Biochemist: The target is a GCN5-related N-acetyltransferase from Paenibacillus curdlanolyticus. The site mixes aromatic and methionine side chains with charged and polar ones, so a minibinder must cover greasy surface without stranding groups that need hydrogen bonds.

The target sequence is MISSNALIKLLPVDSEDPFLLAVYVSVRAEEVAAWGWDEASAHSFLRMQYDMQQRSYRAYYAESEIYAITLDGMQAGKLHVSEASDGLTLVDIALLPEFRGRGVGRHLLTNLQHRAKEAGKPLRLTVSTGNPAARLYERCGFRIVQADEMNARMEWHSSLG

The 80-residue binder starts as SKKKKKKKKKSKKDDEFDKRLDKLLNKVSKRFKPPLKHLAYQLRSDFSFSGDDEEMLEELMEEAEKELEEFLEEMEKKYQ

The predicted pose of the binder on its target:
């Protein structure tokens, strides 16, 4: 849990901002270390995979808001949100390792829930099956609405009875 | 009434997607398989929850395959 004095800000960034790739690479650093590749080859592969992900996001989410997350002025991660007429989607959220476990993600999720309530829209996300974050989302009132072997689509509605 | 029986579907398109990825994986040396497994999960996630736009999915998959093939060609030259 962050302290009540911590300042979390969202700074709009362009989809080409190099910080977004830096976050992608950083959150995968432990996985990459296990590959046994030289650094340049691993970075080249991650760049290719990152570009594929961004292309998919542009294709699926016509309206995108992309932010750098800052905590007390320090760049802490990235947030990608898409709003459509039928709902608000948390497309992606990633925190650099040193900023995890401080309540930043939950704070931002709560803010998105308030935004969705004010808009009269559900808040949606997708989480991989077996990802422990699913339990956090359930505790925040999200429910699974569709799932397969790999992914669960979850929704939150402000009018919970 | 309940419409919660959206059971897991193994569509013909899911099998075809997996076959395309397997073909690419079979072209690579063993050292590239773990990263390609993660990539396959990423692409399949996009495929499973993108909706019903088959043309968009096919275009994204073709682009991914082309980029992956180019990457693998460069890596094979480097690690000959």
């Amino acid at each position: 849990m962050i302290s009540s004095n911590a300042l979390i800000k969202l700074l709009p960034v362009d989809s080409e901002d190099p910080f977004l790739l830096a976050v992608y690479v950083s959150v995968r650093a432990e996985e990459v270390a296990a590959w046994g590749w030289d650094e340049a080859s691993a970075h080249s592969f991650l760049r290719m995979q990152y570009d594929m992900q961004q292309r998919s996001y542009r294709a699926y989410y016509a309206e995108s808001e992309i932010y750098a997350i800052t905590l007390d002025g320090m760049q802490a991660g990235k947030l990608h949100v898409s709003e459509a007429s039928d709902g608000l989607t948390l497309v992606d959220i990633a925190l650099l390792p040193e900023f995890r476990g401080r309540g930043v993600g939950r704070h931002l999720l709560t803010n998105l829930q308030h935004r969705a309530k004010e808009a009269g829209k559900p808040l949606r996300l997708t989480v991989s099956t077996g990802n422990p974050a699913a339990r956090l989302y359930e505790r925040c009132g999200f429910r699974i609405v569709q799932a397969d072997e790999m992914n669960a689509r979850m929704e939150w509605h402000s009018s919970l009875g | 009434s309940k419409k919660k029986k959206k059971k897991k579907k193994k569509s013909k398109k899911d099998d075809e997607f997996d076959k395309r990825l397997d073909k690419l994986l079979n072209k690579v040396s063993k050292r590239f398989k773990p990263p390609l497994k993660h990539l396959a999960y990423q692409l399949r996630s996009d495929f499973s929850f993108s909706g019903d736009d088959e043309e968009m999915l096919e275009e994204l998959m073709e682009e991914a395959e082309k980029e992956l093939e180019e990457f693998l060609e460069e890596m094979e030259k480097k690690y000959q």

Structural biologist: Every structure and outcome here is computed, and no binding has been measured. The starting binder uses mainly its second and third helices, against a helical face of the target that includes Phe45, Met48, Met52 and Tyr60. Each round edits the reference, the best binder so far.

Biochemist: The first round combines L39S and E67I. What happens?

Structural biologist: The design ranks far worse, and the model cannot place it reliably. In the reference, Leu39 lies against the target's Phe45, Gln49 and Met52, while Glu67 forms a salt bridge with the target's Arg55. Serine offers little nonpolar surface and isoleucine no charge, so either loss could be responsible.

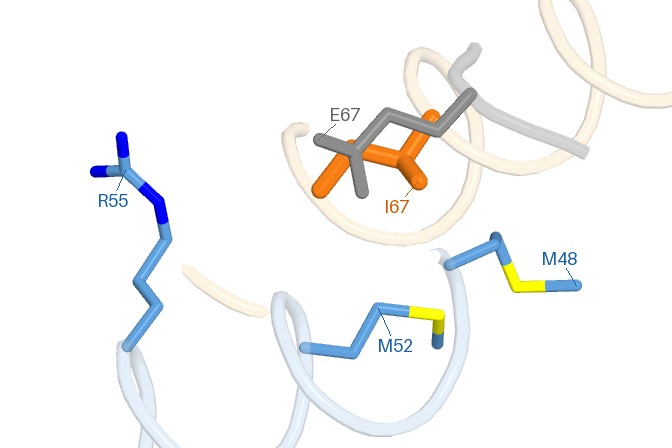
The E67I edit near the target's Met48, Met52 and Arg55, with the old side chain gray, the new one orange and target residues blue. Throughout, dashed lines are the polar contacts of just the one model drawn; a bond that most other predictions lack is treated as absent in the text.

Biochemist: What about P34E with S50L?

Structural biologist: The pair is predicted to strengthen binding and becomes the reference. Binder position 34 makes no lasting contact before or after. Ser50, in the second helix, touches the target's Tyr60, and leucine extends that to Ala59. Covering more nonpolar surface plausibly helps, though the edits are not tested apart.

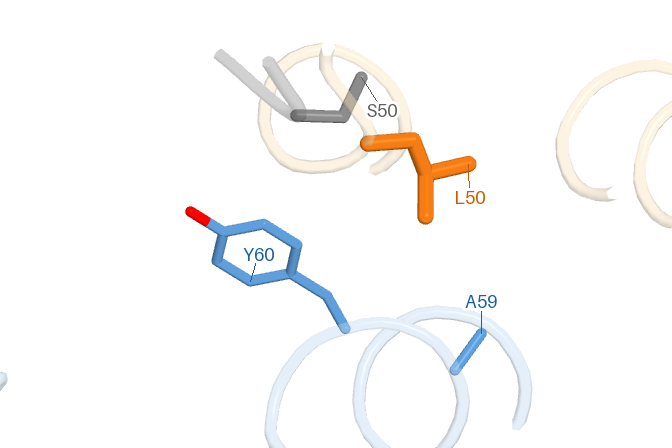
The S50L edit beside the target's Ala59 and Tyr60.

Biochemist: And L50Y together with A64V?

Structural biologist: The modelled interaction gets weaker, so both are dropped. Tyr50 keeps the target's Tyr60 and hydrogen bonds to its Thr126, but gives up Ala59. Val64, in the third helix, meets the target's Met52 just as alanine does. Some contacts elsewhere disappear, perhaps because the added bulk disturbs the fit.

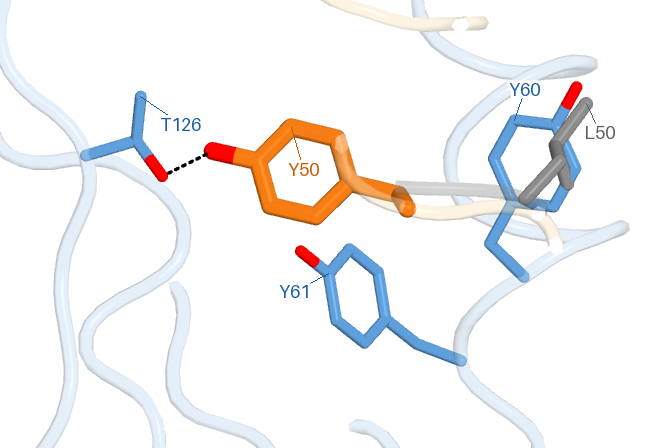
The L50Y edit near the target's Tyr60, Tyr61 and Thr126, with the old binder laid onto the new pose.

Biochemist: How do D46Y and M75L fare?

Structural biologist: They are predicted to destabilize the complex, and the reference stays. Asp46 rests against the target's Ser56, whereas tyrosine reaches its Tyr57 and Thr126. Leu75 only grazes the target's Ser41, losing methionine's contact with Trp37. The binder shifts, and its new contacts apparently fail to repay the old ones.

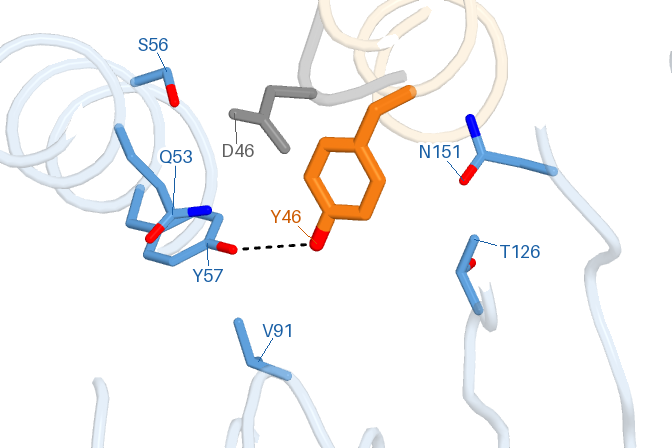
The D46Y edit among target residues including Ser56, Tyr57 and Thr126.

Biochemist: Next come F32Q, L50I and L68M.

Structural biologist: That binder is far less likely to bind, by the model, and has no trustworthy placement. In the reference, Phe32, Leu50 and Leu68 cover the target's Trp37, Ala59 and Tyr60, and Met48, respectively. Glutamine replaces a ring with a polar group and the other edits alter shape, but I cannot divide the blame.

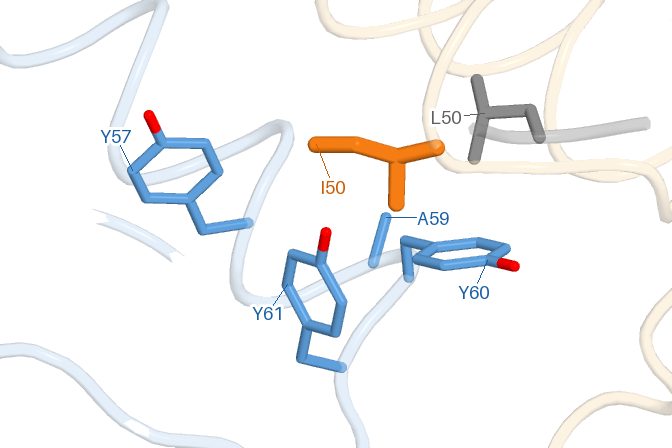
The L50I edit near the target's Ala59 and Tyr60, with the variant laid onto the earlier design's pose.

Biochemist: What does F47Y do alone?

Structural biologist: It is predicted to stabilize the complex and is carried forward. In the second helix, Phe47 just brushes the target's Ser56, while tyrosine sits more fully against it. The binder's Phe49 also regains contact with the target's Thr126. The hydroxyl shows no hydrogen bond to the target, so I infer a better fit.

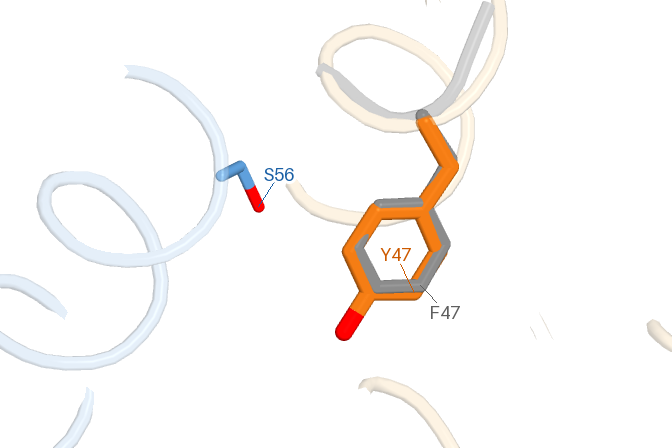
The F47Y edit beside the target's Ser56.

Biochemist: And a tyrosine elsewhere on that helix, L39Y?

Structural biologist: This one ranks worse and is set aside. Tyr39 keeps the target's Phe45 and Gln49 but exchanges Met52 for Met48. The binder moves, and its His38 loses hydrogen bonds to the target's Arg28 and Gln49. The ring probably fits this spot less well than leucine.

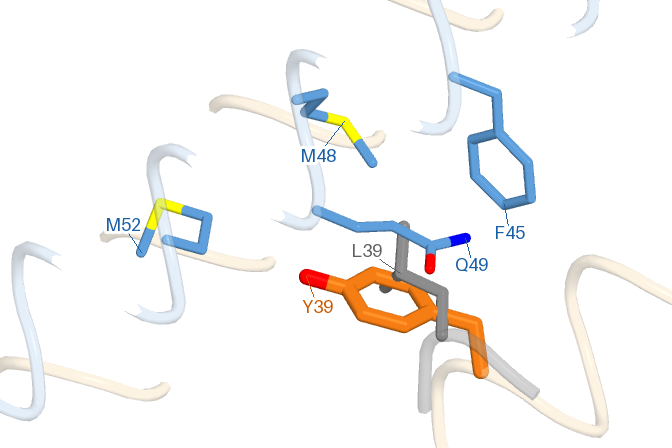
The L39Y edit among the target's Phe45, Met48, Gln49 and Met52.

Biochemist: What comes of L43E, S45E and A64S?

Structural biologist: Together they are predicted to weaken binding greatly. Binder positions 43 and 64 still touch the target's Met52, but now put polar groups against a greasy side chain, which is probably costly. Glu45 touches the target's Asn151 without serine's hydrogen bond. Ser64 gains a hydrogen bond to the target's Arg55, which does not rescue the set.

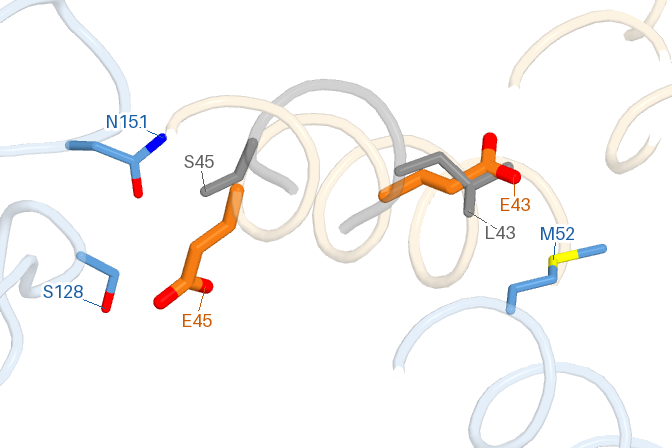
The S45E and L43E edits with the target's Met52, Ser128 and Asn151.

Biochemist: How about L43I with F49V?

Structural biologist: The modelled interaction gets much weaker, leaving the reference in place. Ile43 preserves the contact with the target's Met52. Phe49 spans the target's Tyr60, Thr126 and Arg153, while valine only skims the last two. Lost coverage may matter, but so may isoleucine, whose branching near the backbone suits helices less well.

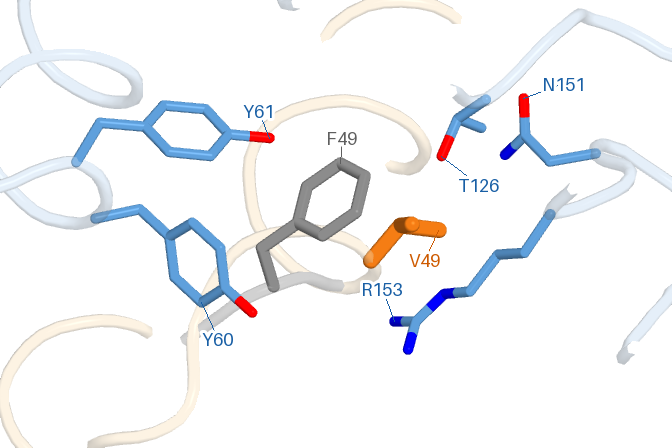
The F49V edit near the target's Tyr60, Thr126 and Arg153.

Biochemist: Then L43K and L50F?

Structural biologist: They rank far worse, with a pose too uncertain to read. Lysine puts a charge where leucine meets the target's Met52, and phenylalanine puts a rigid ring where leucine meets its Ala59 and Tyr60. Either might disrupt the fit.

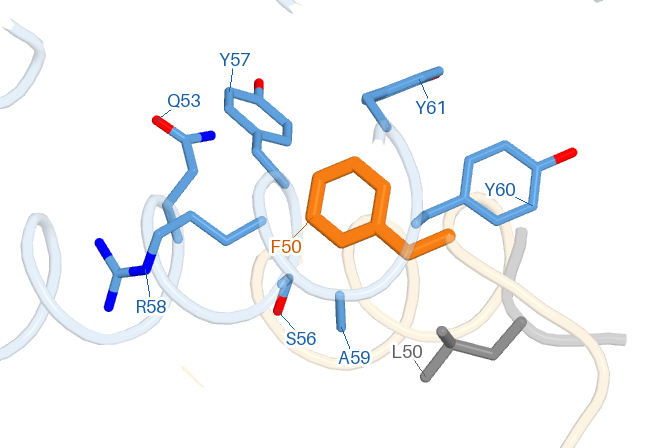
The L50F edit near the target's Ser56, Ala59 and Tyr60, with the variant laid onto the earlier design's pose.

Biochemist: What is the effect of L36I?

Structural biologist: Predicted binding is about unchanged, and the edit is not kept. Both side chains touch the target's Phe45. As the pose shifts, the binder's His38 loses hydrogen bonds while its Ser45 and Asp46 gain them to the target's Asp148 and Asn151. The exchange seems to balance.

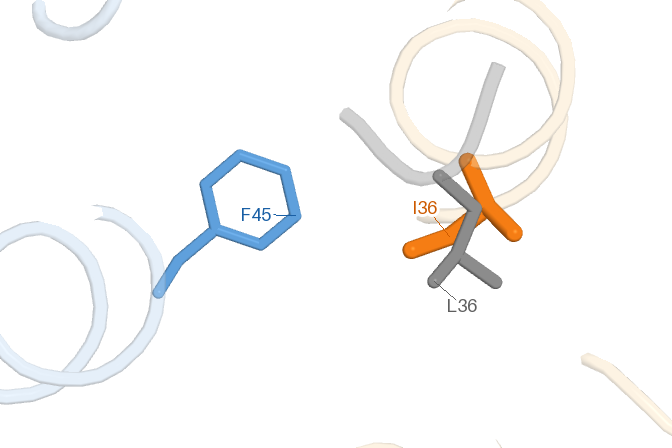
The L36I edit beside the target's Phe45.

Biochemist: And L36K with L50D?

Structural biologist: By the model, this variant is much less likely to bind, and it finds no dependable position. Both edits put charges where leucines meet target rings, Phe45 and Tyr60 respectively. Stripping water from a charge without supplying a partner is expensive, which may explain the result.

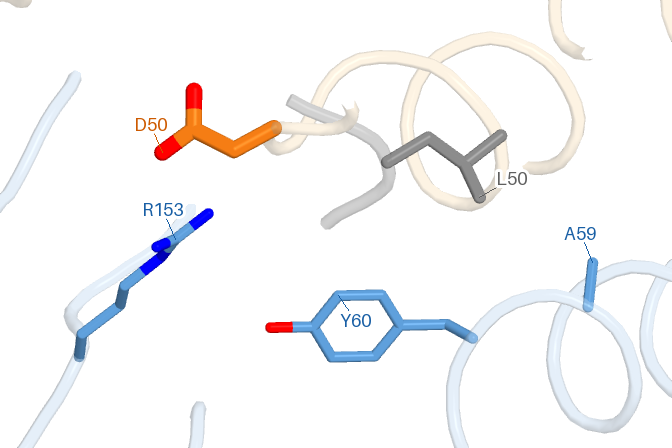
The L50D edit near the target's Ala59, Tyr60 and Arg153, with the variant laid onto the earlier design's pose.

Biochemist: Where do Q42Y, S45Q and F49V lead?

Structural biologist: The modelled interaction gets stronger, and all three enter the reference. Gln42 hydrogen bonds to the target's Tyr24 and Gln49; tyrosine instead lies against its Arg28 and hydrogen bonds to its Glu31. Gln45 trades serine's hydrogen bond to the target's Asn151 for contact with Met150. Val49 settles against the target's Thr126 and Asn151.

Biochemist: But F49V also appears alongside L43I.

Structural biologist: Yes, with the opposite outcome. Either isoleucine causes that setback or valine depends on its neighbours. No single edit can take the credit here.

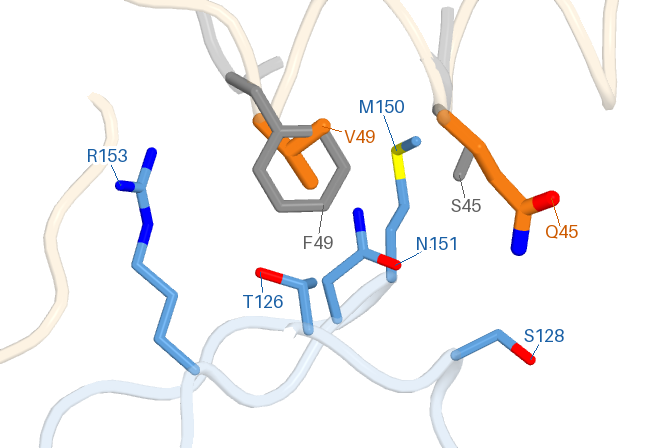
The F49V and S45Q edits near the target's Thr126, Met150 and Asn151, with the old binder laid onto the new pose.

Biochemist: What about R31Y?

Structural biologist: It is predicted to weaken binding, so arginine stays. Arg31 has a backbone hydrogen bond with the target's Trp37, which tyrosine hardly reaches. That loss may outweigh the contacts the binder's Tyr41 gains with the target's Ser128 and Met150.

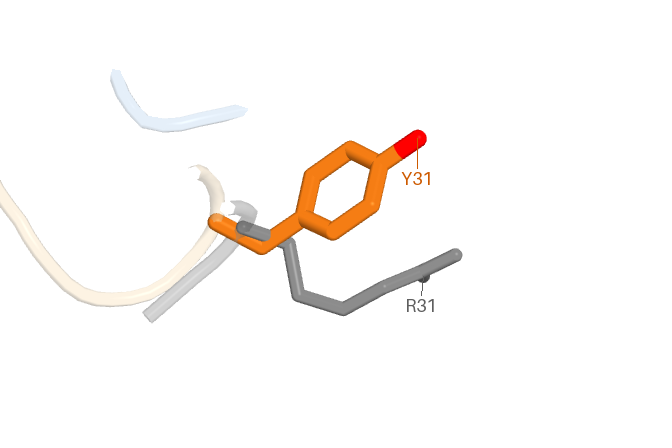
The R31Y edit, with no target residue close enough to be drawn.

Biochemist: And G51E, in the binder's loop?

Structural biologist: It ranks about level with the reference and is left out. Glycine scarcely meets the target's Tyr60. Glutamate forms a salt bridge with the target's Arg153 but also approaches its Asp148, so attraction and repulsion may cancel.

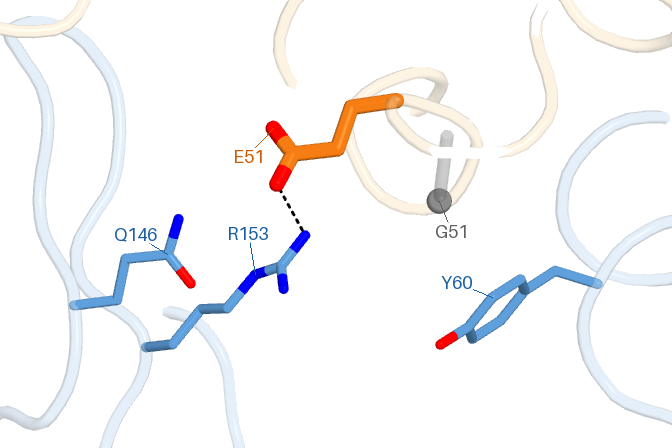
The G51E edit near the target's Tyr60, Gln146 and Arg153.

Biochemist: How do N26K, H38S and E74R turn out?

Structural biologist: The complex is predicted to be about as stable, so the reference stands. Binder positions 26 and 74 make no persistent target contact either way. His38 hydrogen bonds to the target's Glu31 and Gln49, and serine to its Arg28 and Glu31; both touch its Trp35. A smaller polar residue seems tolerated.

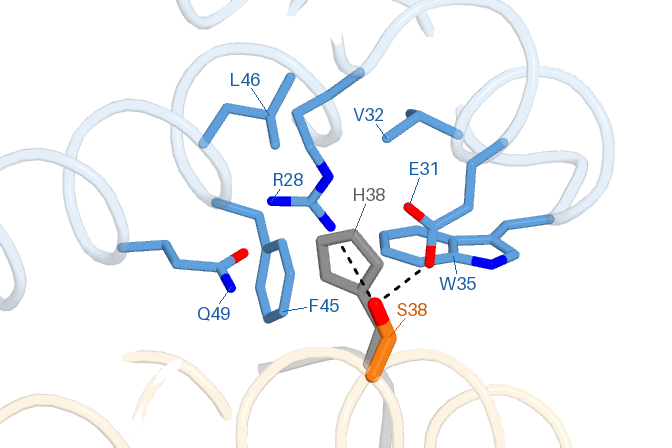
The H38S edit among target residues including Arg28, Glu31, Trp35 and Gln49.

Biochemist: Which design is best overall?

Structural biologist: The one carrying P34E, Q42Y, S45Q, F47Y, F49V and S50L. It ranks far better than the start, with a confidently predicted interface.

Its sequence is SKKKKKKKKKSKKDDEFDKRLDKLLNKVSKRFKEPLKHLAYYLRQDYSVLGDDEEMLEELMEEAEKELEEFLEEMEKKYQ

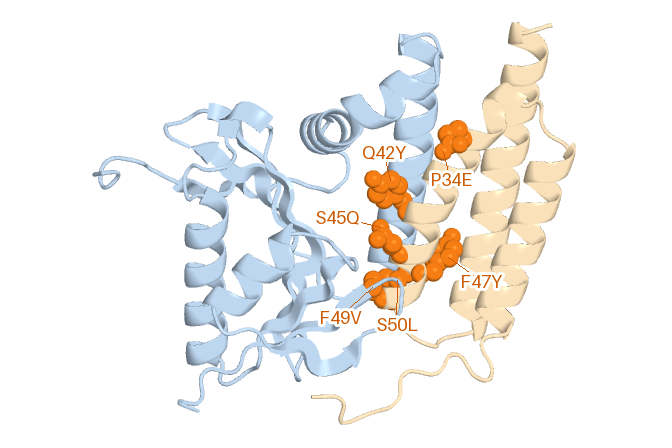
The whole final complex, with the target pale blue, the binder pale orange and side chains that differ from the start as orange spheres.

Biochemist: So what does this target want from a binder?

Structural biologist: The predictions favor nonpolar cover along its helical face. The binder's Phe32, Pro35, Phe71 and Met75 gather around the target's Trp37. Binder Leu39, Leu43 and Ala64 meet the target's Met52, Leu68 meets its Met48, and Leu50 its Tyr60. These contacts persist in the best design, though few are tested singly.

Around them, the predictions favor matched polar groups: binder Glu63 and Glu67 with the target's Arg55, Lys78 with its Asp38, and a hydrogen-bonding residue at binder position 38 near its Glu31. They also favor arginine over tyrosine at binder position 31, Tyr42 with Gln45 and Val49 as a set, and Tyr47, although that residue keeps no steady target contact in the final pose.

What to avoid is tyrosine at binder position 39 and, less certainly because the edits come in groups, charges at 36, 43 or 50 and replacements for the leucines at 43 and 50. A new salt bridge beside a like charge is not expected to gain much.